Editing a minibinder against a Rhodocytophaga DUF4864 protein

The target was the DUF4864 domain-containing protein from Rhodocytophaga, or possibly one domain of it: MLIHLSIDQPMPSPDILPQQVVAIQLKALQDNDETNTGISITFNFAAPDNKAYTGPLDKFIQLVKNPVYAPLLNFKKCEVNKIHIEGDEAQQIVIITDQTGKKSAFLFSLSKQQNGPYQNCWMTDSVIRLAYEDKLVKA

The starting design was a 94-residue minibinder: NDDDDIDIEGMSDEELEIMIEILSGIIPILMRRLKRLAARIMKLFIKSKDGDEENEKKLEEALRIHMKVERKMMKARRIRLKLKKEQEKRKKKQ

Co-folded model of the target and the binder:
């Protein structure tokens, strides 16, 4: 009988570096399917204060599907800068190229949890869309 | 974390309402500052792609400041949420 629920979704762990936390979320969002598994994985890495503001999961799904954040879903490719880590805080800029070739920029902000069930795990405090100018200078 | 120890249950209904109003005024101010910092971060990121060490240092400073302001906003939102939950709890007792 194979009724056992799988719990093999990625979850925060002290062994996961902050840039890996971002990469896990980006891969999950890129591969998001009709059951919103990618968004669910992304929510697993949302820090407690983030979850309290953006949750529960059903609300979070609606937030991610909003036109501001929707470019993160099923994108063609992404580019990241070198992650900036200072103490227990980290930030990384992500450039998304969607399936139409349009580019968007996002700032991932993370912190290492100081207490609770995910103590010493890096988790996402916020994802903010940056004002990306996708027009190149025309000479 | 000292503000996490605020005795919300010990506050009067009037104190709850006043604190919610104060935080509701502060949060938009912090959000506007975060928006300006985000725009500066994007400009510095573009300029730093040429390997300019001075712009990279400015980018790191802007990221640091953004994180500090974001911490303040997150704290304000967390406290306001707790106050609103207590207020809602009291309304259900009517």
């Amino acid at each position: 009988m194979l009724i056992h629920l799988s719990i093999d979704q990625p979850m925060p762990s002290p062994d996961i570096l902050p840039q890996q936390v971002v990469a896990i979320q980006l891969k999950a969002l890129q591969d998001n399917d009709e059951t919103n598994t990618g968004i669910s994985i992304t929510f697993n890495f949302a820090a407690p204060d983030n979850k309290a503001y953006t949750g529960p999961l059903d609300k979070f799904i609606q937030l991610v599907k909003n036109p501001v954040y929707a470019p993160l879903l099923n994108f063609k490719k992404c580019e990241v800068n070198k992650i900036h880590i200072e103490g227990d805080e980290a930030q990384q800029i992500v450039i998304i190229t969607d399936q139409t070739g349009k580019k968007s920029a996002f700032l991932f902000s993370l912190s290492k949890q100081q207490n609770g069930p995910y103590q010493n795990c890096w988790m996402t405090d916020s994802v903010i869309r940056l004002a990306y100018e996708d027009k190149l200078v025309k000479a | 974390n000292d503000d996490d120890d605020i005795d919300i249950e010990g506050m009067s209904d009037e104190e709850l309402e006043i604190m919610i109003e104060i935080l509701s005024g502060i949060i938009p101010i912090l959000m506007r500052r975060l928006k300006r910092l985000a725009a500066r971060i994007m400009k510095l990121f573009i300029k730093s792609k040429d390997g300019d060490e001075e712009n990279e240092k400015k980018l790191e400073e802007a990221l640091r400041i953004h994180m500090k302001v974001e911490r303040k906003m997150m704290k304000a939102r967390r406290i306001r949420l707790k106050l609103k939950k207590e207020q809602e709890k009291r309304k259900k007792k009517q």

Every structure and binding outcome here is a computer prediction, not a measurement.

The first step was A38G, in the binder's first helix, where Ala38 only grazed the target's Leu130. The edit was predicted to improve binding. Gly38 kept the same faint contact, while the binder's nearby Ile41 settled against the target's Ile93. Removing a methyl group may have let the helix sit closer to the target, enough to offset glycine's usual cost to helix stability. This design became the incumbent, the best so far and the base for further edits.

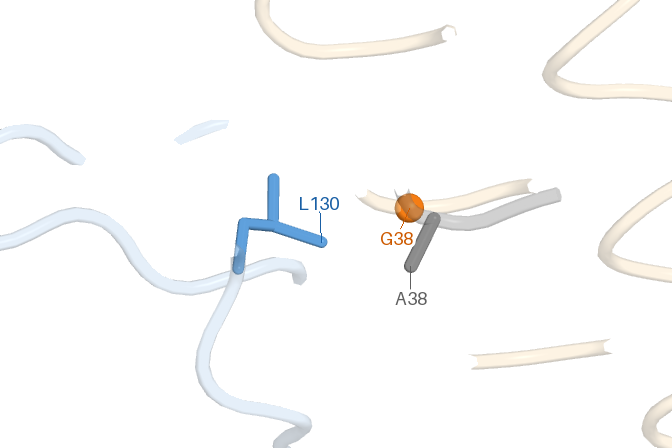
A38G beside the target's Leu130, with the old side chain in gray, the new one in orange and target residues in blue. Each close-up shows one of several predicted models, with close polar atoms joined by dashes; only those that persist from model to model count as bonds in the text.

The second step paired I41E with K43E in the same helix. Ile41 rested against the target's Ile93, and Lys43 had no consistent partner on the target. Together the edits were predicted to impair binding severely. The binder could no longer be placed with confidence, so there were no new contacts to read. Putting a carboxylate against a hydrophobic residue is a likely cause, since burying a charge is costly, but the charge reversal at position 43 may also have mattered.

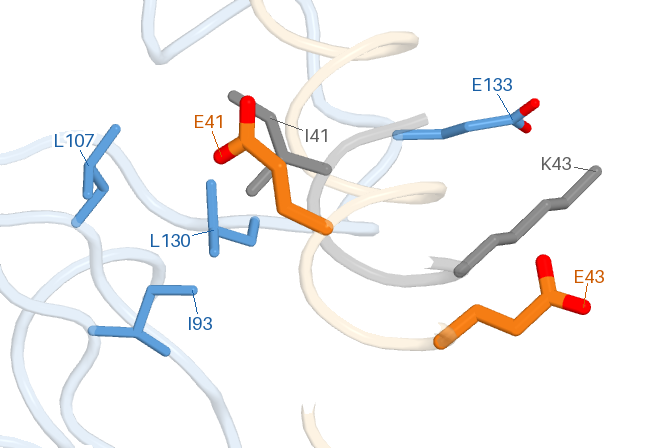
I41E and K43E, with the target's Ile93, Leu107, Leu130 and Glu133.

Next came L59I and L63I, in the second helix. Leu59 brushed the target's Ile93, while Leu63 lay against its His84, Gln91 and Leu107, with a backbone hydrogen bond to Gln91. The pair was predicted to impair binding greatly, and again no reliable bound arrangement emerged. Isoleucine has the same atoms as leucine but branches right next to the backbone, which changes its shape and suits a helix less well. That might matter most at the closely engaged position 63, though neither edit was tested alone.

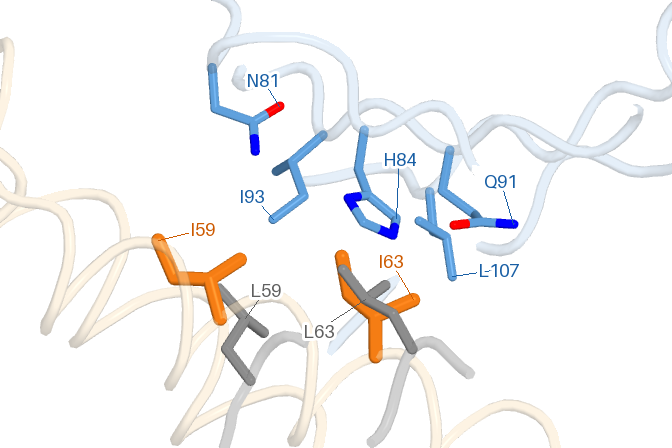
L59I and L63I, with the target's Asn81, His84, Gln91, Ile93 and Leu107.

The fourth step, H66F, replaced a second-helix histidine that leaned on the target's Leu107. The prediction was that it would impair binding. Phe66 kept Leu107 and also reached the target's Ile128, so the contacts alone did not explain the result. One possibility is that histidine's smaller, polar ring suited a site bordered by the target's Gln91 and Ser109.

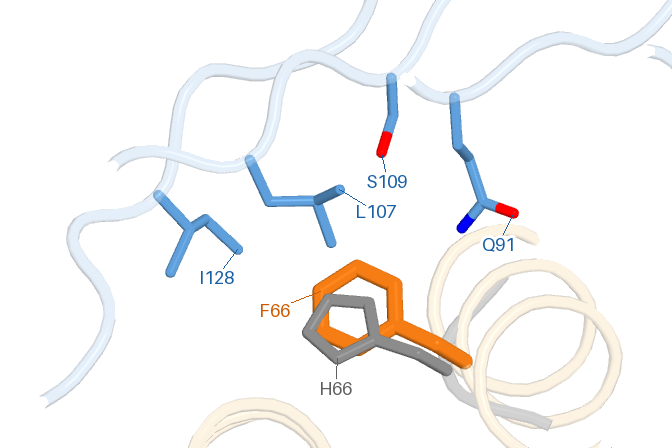
H66F, with the target's Gln91, Leu107, Ser109 and Ile128.

M67I changed the neighboring binder residue, a methionine that lay across the target's Glu89, Gln91 and Ser109. This edit was predicted to impair binding. Ile67 still touched Glu89 and Gln91 but no longer met Ser109. A short, branched side chain probably could not follow the surface of the target's strands as well as the long, flexible methionine.

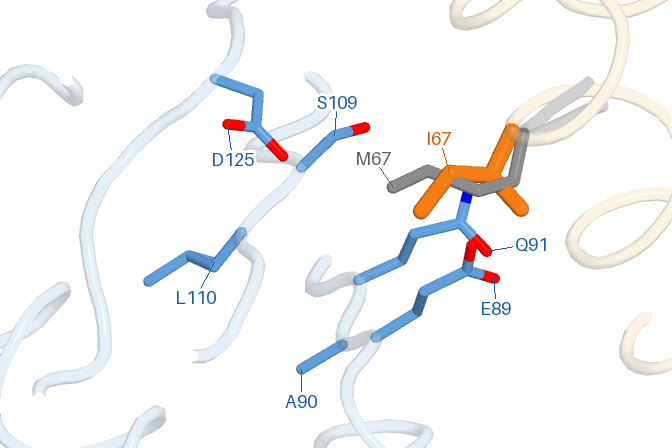
M67I, with the target's Glu89, Ala90, Gln91, Ser109 and Asp125.

The sixth step combined I22K and M74L. Ile22, in the first helix, made no lasting contact with the target, and Met74, in the second, sat against the target's Asp125. The combination was predicted to improve binding. Lys22 also stayed clear of the target and Leu74 only skimmed Asp125, but other parts of the interface shifted. The binder's His66 gained a hydrogen bond to the target's Gln91, Met67 picked up Ala90 while leaving Ser109, and Arg78 nestled against Asp49. The binder's Leu63 gave up both its backbone hydrogen bond to Gln91 and its contact with Leu107.

The second helix may have found a better seat, or lysine may have suited a position away from the interface better than isoleucine did. Neither edit could be credited separately. Both were carried forward with A38G in the new incumbent.

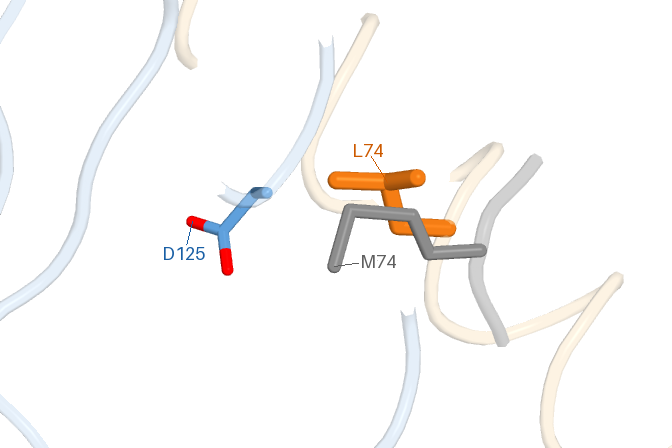
M74L beside the target's Asp125.

F45V shrank a first-helix side chain that covered the target's Asn81, Ile93 and Ile95. It was predicted to leave binding about the same, and the incumbent stayed. Val45 reached those residues only lightly. Elsewhere, the binder's Lys49 lost a salt bridge to the target's Glu79, Leu63 drew away from Gln91, and Glu70 gained a hydrogen bond to Gln91. That new bond may have offset some of the losses, but the result suggested that the aromatic ring was not essential.

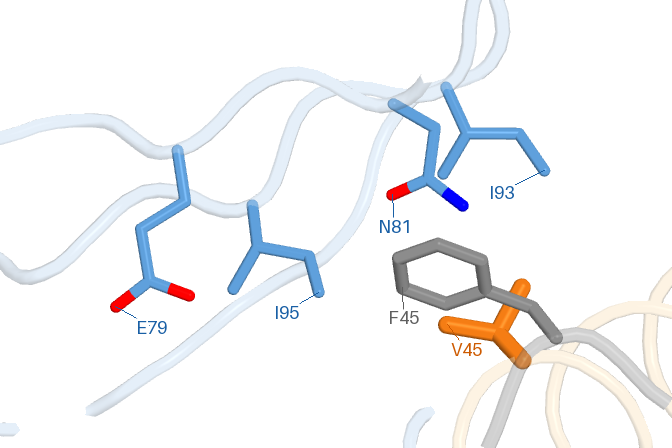
F45V, with the target's Glu79, Asn81, Ile93 and Ile95.

The eighth step was M67R. In the incumbent, Met67 now spread over the target's His84, Glu86, Glu89, Ala90 and Gln91. Predicted binding was essentially unchanged, so the edit was not kept. Arg67 lay along Glu89 and formed salt bridges with it and with the target's Asp125. The binder's Arg71 also pressed against Glu89, and Leu63 regained its backbone hydrogen bond to Gln91 as His66 lost its own bond to that residue. Arginine is long and flexible like methionine, and it seemed to trade broad surface contact for charge pairing at roughly equal value.

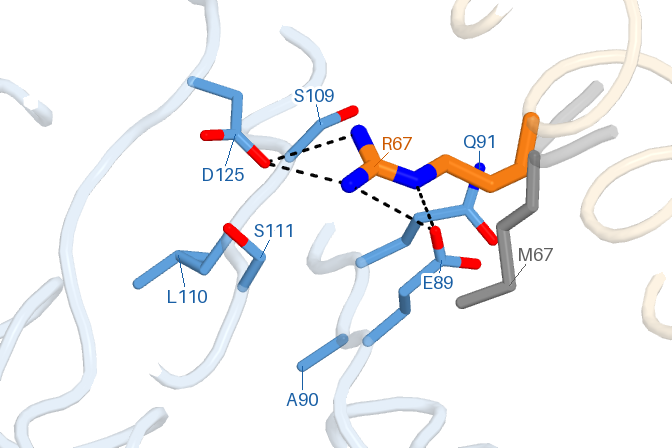
M67R, with the target's Glu89, Ala90, Gln91, Ser109 and Asp125.

R64N and M67S then shortened two second-helix side chains at once. Arg64 lay against the target's Glu86 and formed a salt bridge with it, and Met67 covered the patch from His84 to Gln91. These edits were predicted to impair binding. Asn64 hydrogen-bonded to the target's His84 and Ser67 to its Glu89, while the binder's Leu63 recovered its backbone bond to Gln91. Small polar groups, which water can satisfy just as readily, were probably poor compensation for the combined loss of a salt bridge and methionine's broad contact.

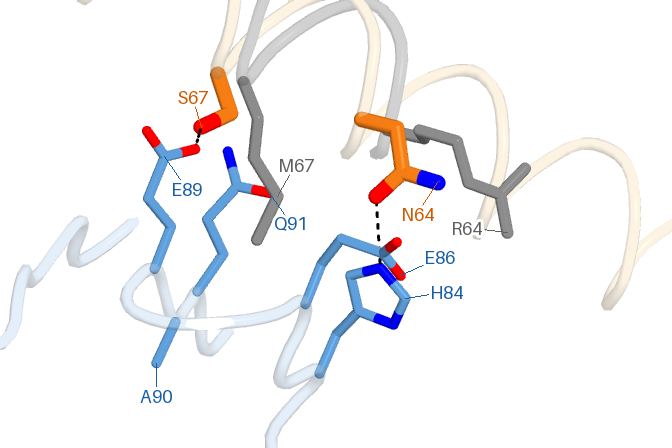
R64N and M67S, with the target's His84, Glu86, Glu89, Ala90 and Gln91.

The tenth step made I41L and F45W in the first helix, where Ile41 touched the target's Ile93 and Phe45 covered its Asn81, Ile93 and Ile95. The pair made no appreciable difference to predicted binding and was set aside. Leu41 turned to the target's Leu107, and Trp45 kept the old partners while extending to Glu79 and Val80. The binder's Glu70 also hydrogen-bonded to Gln91. Taken with the valine result, this suggested that position 45 accepted hydrophobic side chains of very different sizes, with no evident reward for covering more surface.

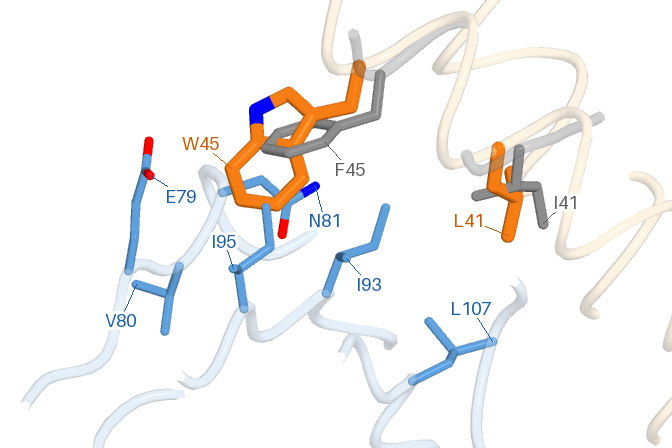
I41L and F45W, with the target's Glu79, Val80, Asn81, Ile93, Ile95 and Leu107.

R77K and R78Q lay farther along the second helix, opposite a helical part of the target. Arg77 rested on the target's Tyr53, and Arg78 lay against its Asp49 in a salt bridge. The predicted effect was to impair binding. Lys77 still met Tyr53, and Gln78 still met Asp49, but with a neutral hydrogen bond in place of the charge pair. The lost salt bridge is a plausible cause, although lysine also lacks the flat guanidinium group that lets arginine stack on an aromatic ring.

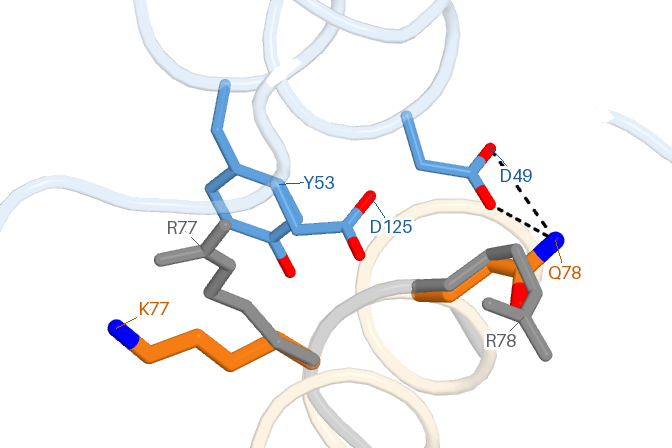
R77K and R78Q, with the target's Asp49, Tyr53 and Asp125.

The twelfth step edited both helices, with G38N and L81A. Gly38 lay just within reach of the target's Leu130, and Leu81 sat against its Ala52. This pairing was predicted to impair binding sharply. Asn38 made fuller contact with Leu130, while Ala81 had no steady hold on the target. A larger, polar residue may have crowded the spot where glycine had helped, and trimming the leucine removed a hydrophobic contact at the edge of the interface. Either change, or both, could have been responsible.

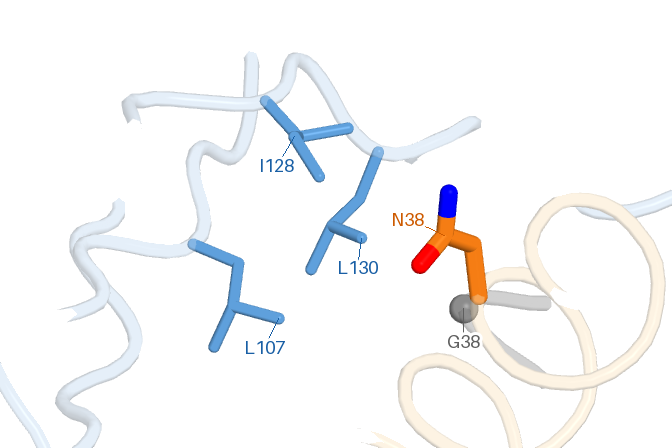
G38N, with the target's Leu107, Ile128 and Leu130.

M67Y put an aromatic ring in place of the methionine that spanned the target's His84, Glu86, Glu89, Ala90 and Gln91. It was predicted to impair binding by a wide margin. Tyr67 kept only Glu89 and Gln91, the binder's His66 lost its hydrogen bond to Gln91, and Arg71 lost its salt bridge to Glu89. The rigid ring probably could not adapt to the surface and disturbed its neighbors. Across the variants at position 67, length combined with flexibility seemed to be what counted.

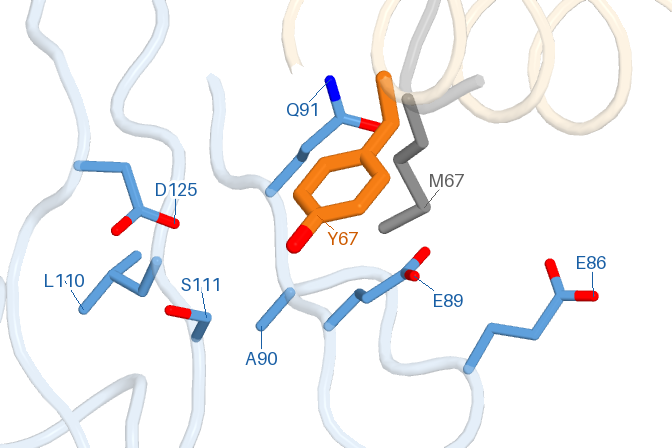
M67Y, with the target's Glu86, Glu89, Ala90, Gln91 and Asp125.

The fourteenth step tried I41L alone, replacing the isoleucine that rested against the target's Ile93. Binding was predicted to stay much as it was, so the incumbent remained. Leu41 lightly touched both Ile93 and Leu107 on the target, and the binder's Glu70 again hydrogen-bonded to Gln91. Hydrophobic character appeared to matter more here than exact branching, which also fitted the poor showing of the design with glutamate at this position.

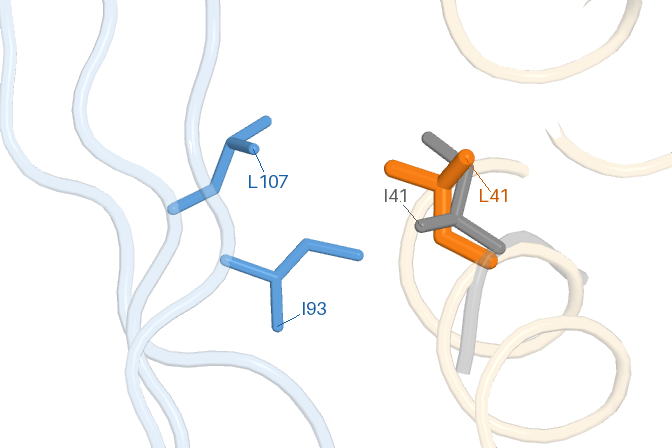
I41L, with the target's Ile93 and Leu107.

G38W swapped the smallest residue for the largest, at the position that grazed the target's Leu130. The edit was predicted to impair binding heavily. Trp38 lay against the target's Ile128 and Leu130, but on the other helix the binder's Leu81 came away from Ala52. The bulky ring may have acted as a wedge, gaining local contact while tilting the binder out of place. That reading agreed with glycine outperforming alanine and with the decline of the design containing asparagine.

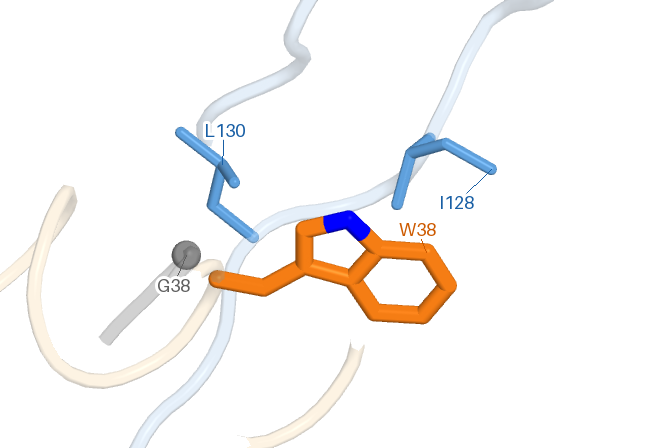
G38W, with the target's Ile128 and Leu130.

The sixteenth step joined K49L and E60D. The binder's Lys49, in the first helix, formed a salt bridge with the target's Glu79, and Glu60, in the second, leaned against the target's His84. The two edits were predicted to impair binding. Leu49 found no stable partner, while Asp60 still reached His84. The missing salt bridge was the visible change, but it had also vanished with F45V at no net cost. Aspartate's shorter reach and weaker preference for helices may therefore have contributed.

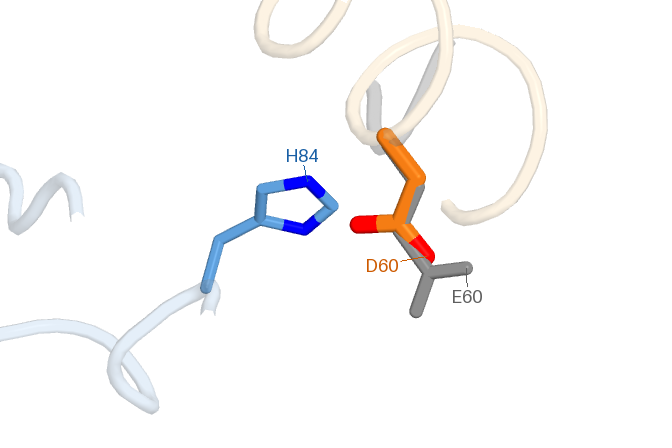
E60D beside the target's His84.

M42Q and L59H placed a polar residue in each helix. Met42 nestled among the target's Ile95, Ala105, Leu130 and Tyr132, and Leu59 brushed its Ile93. In combination they were predicted to impair binding drastically. Gln42 retained Ala105 and Leu130 but lost Ile95 and Tyr132. His59 hydrogen-bonded to the target's Asn81, and the binder's Glu70 to Gln91. Those bonds probably could not repay the cost of putting polar groups against a hydrophobic surface, though the share of each edit remained unknown.

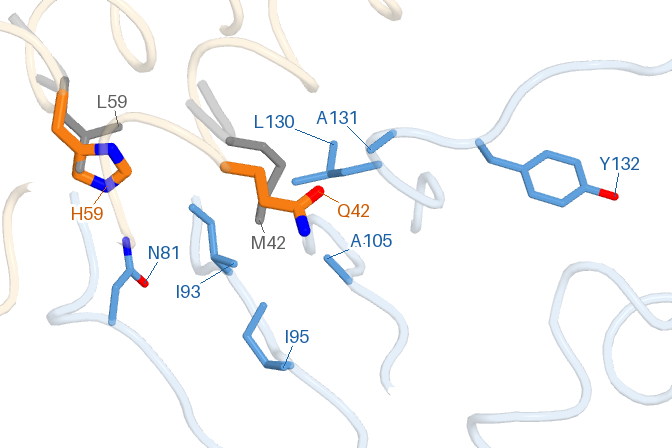
M42Q and L59H, with the target's Asn81, Ile93, Ile95, Ala105, Leu130 and Tyr132.

The best design overall was the incumbent from the sixth step, carrying I22K, A38G and M74L. It was predicted to bind far better than the starting design, and its interface was modelled with confidence.

Its sequence was: NDDDDIDIEGMSDEELEIMIEKLSGIIPILMRRLKRLGARIMKLFIKSKDGDEENEKKLEEALRIHMKVERKMLKARRIRLKLKKEQEKRKKKQ

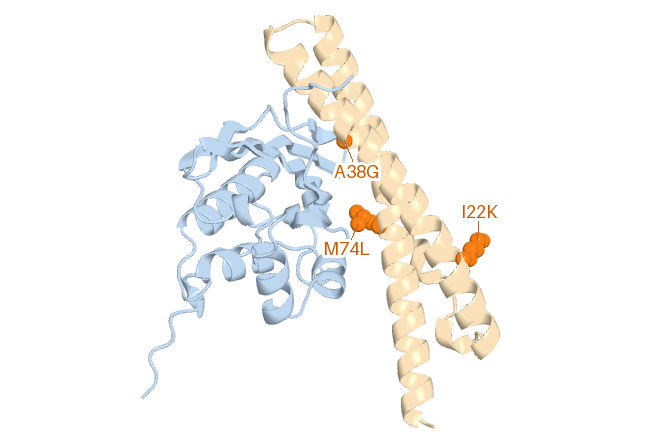
The whole final complex, with the target in pale blue, the binder in pale orange and the side chains that differ from the start as orange spheres.

For this target, the predictions favor a first helix that presents hydrophobic side chains to the patch formed by the target's Ile93, Ile95, Ala105, Leu130 and Tyr132. On the binder, that means methionine at 42, isoleucine or leucine at 41, and a hydrophobic residue at 45, where size matters little. Glycine is preferred at 38, apparently because it leaves room. On the second helix, they favor leucines at 59 and 63, histidine at 66 beside the target's Gln91 and Leu107, and a long, flexible methionine or arginine at 67.

Around that core, the favored design meets the target's acidic residues with positive charges, pairing Lys49 with Glu79, Arg64 with Glu86, Arg71 with Glu89 and Arg78 with Asp49. The binder's Glu60 rests against His84, Glu70 hydrogen-bonds to Ser109 and Ser126, Arg77 lies on Tyr53, and Leu81 meets Ala52. These residues were changed only in pairs or not at all, so their individual worth is less certain, as is that of Met42, Leu59 and Leu63. The predictions argue against bulk at 38, phenylalanine at 66, short or rigid side chains at 67, polar groups facing the hydrophobic patch, and trading salt bridges for neutral hydrogen bonds. They also give little reason to enlarge a side chain simply so that it touches more of the target.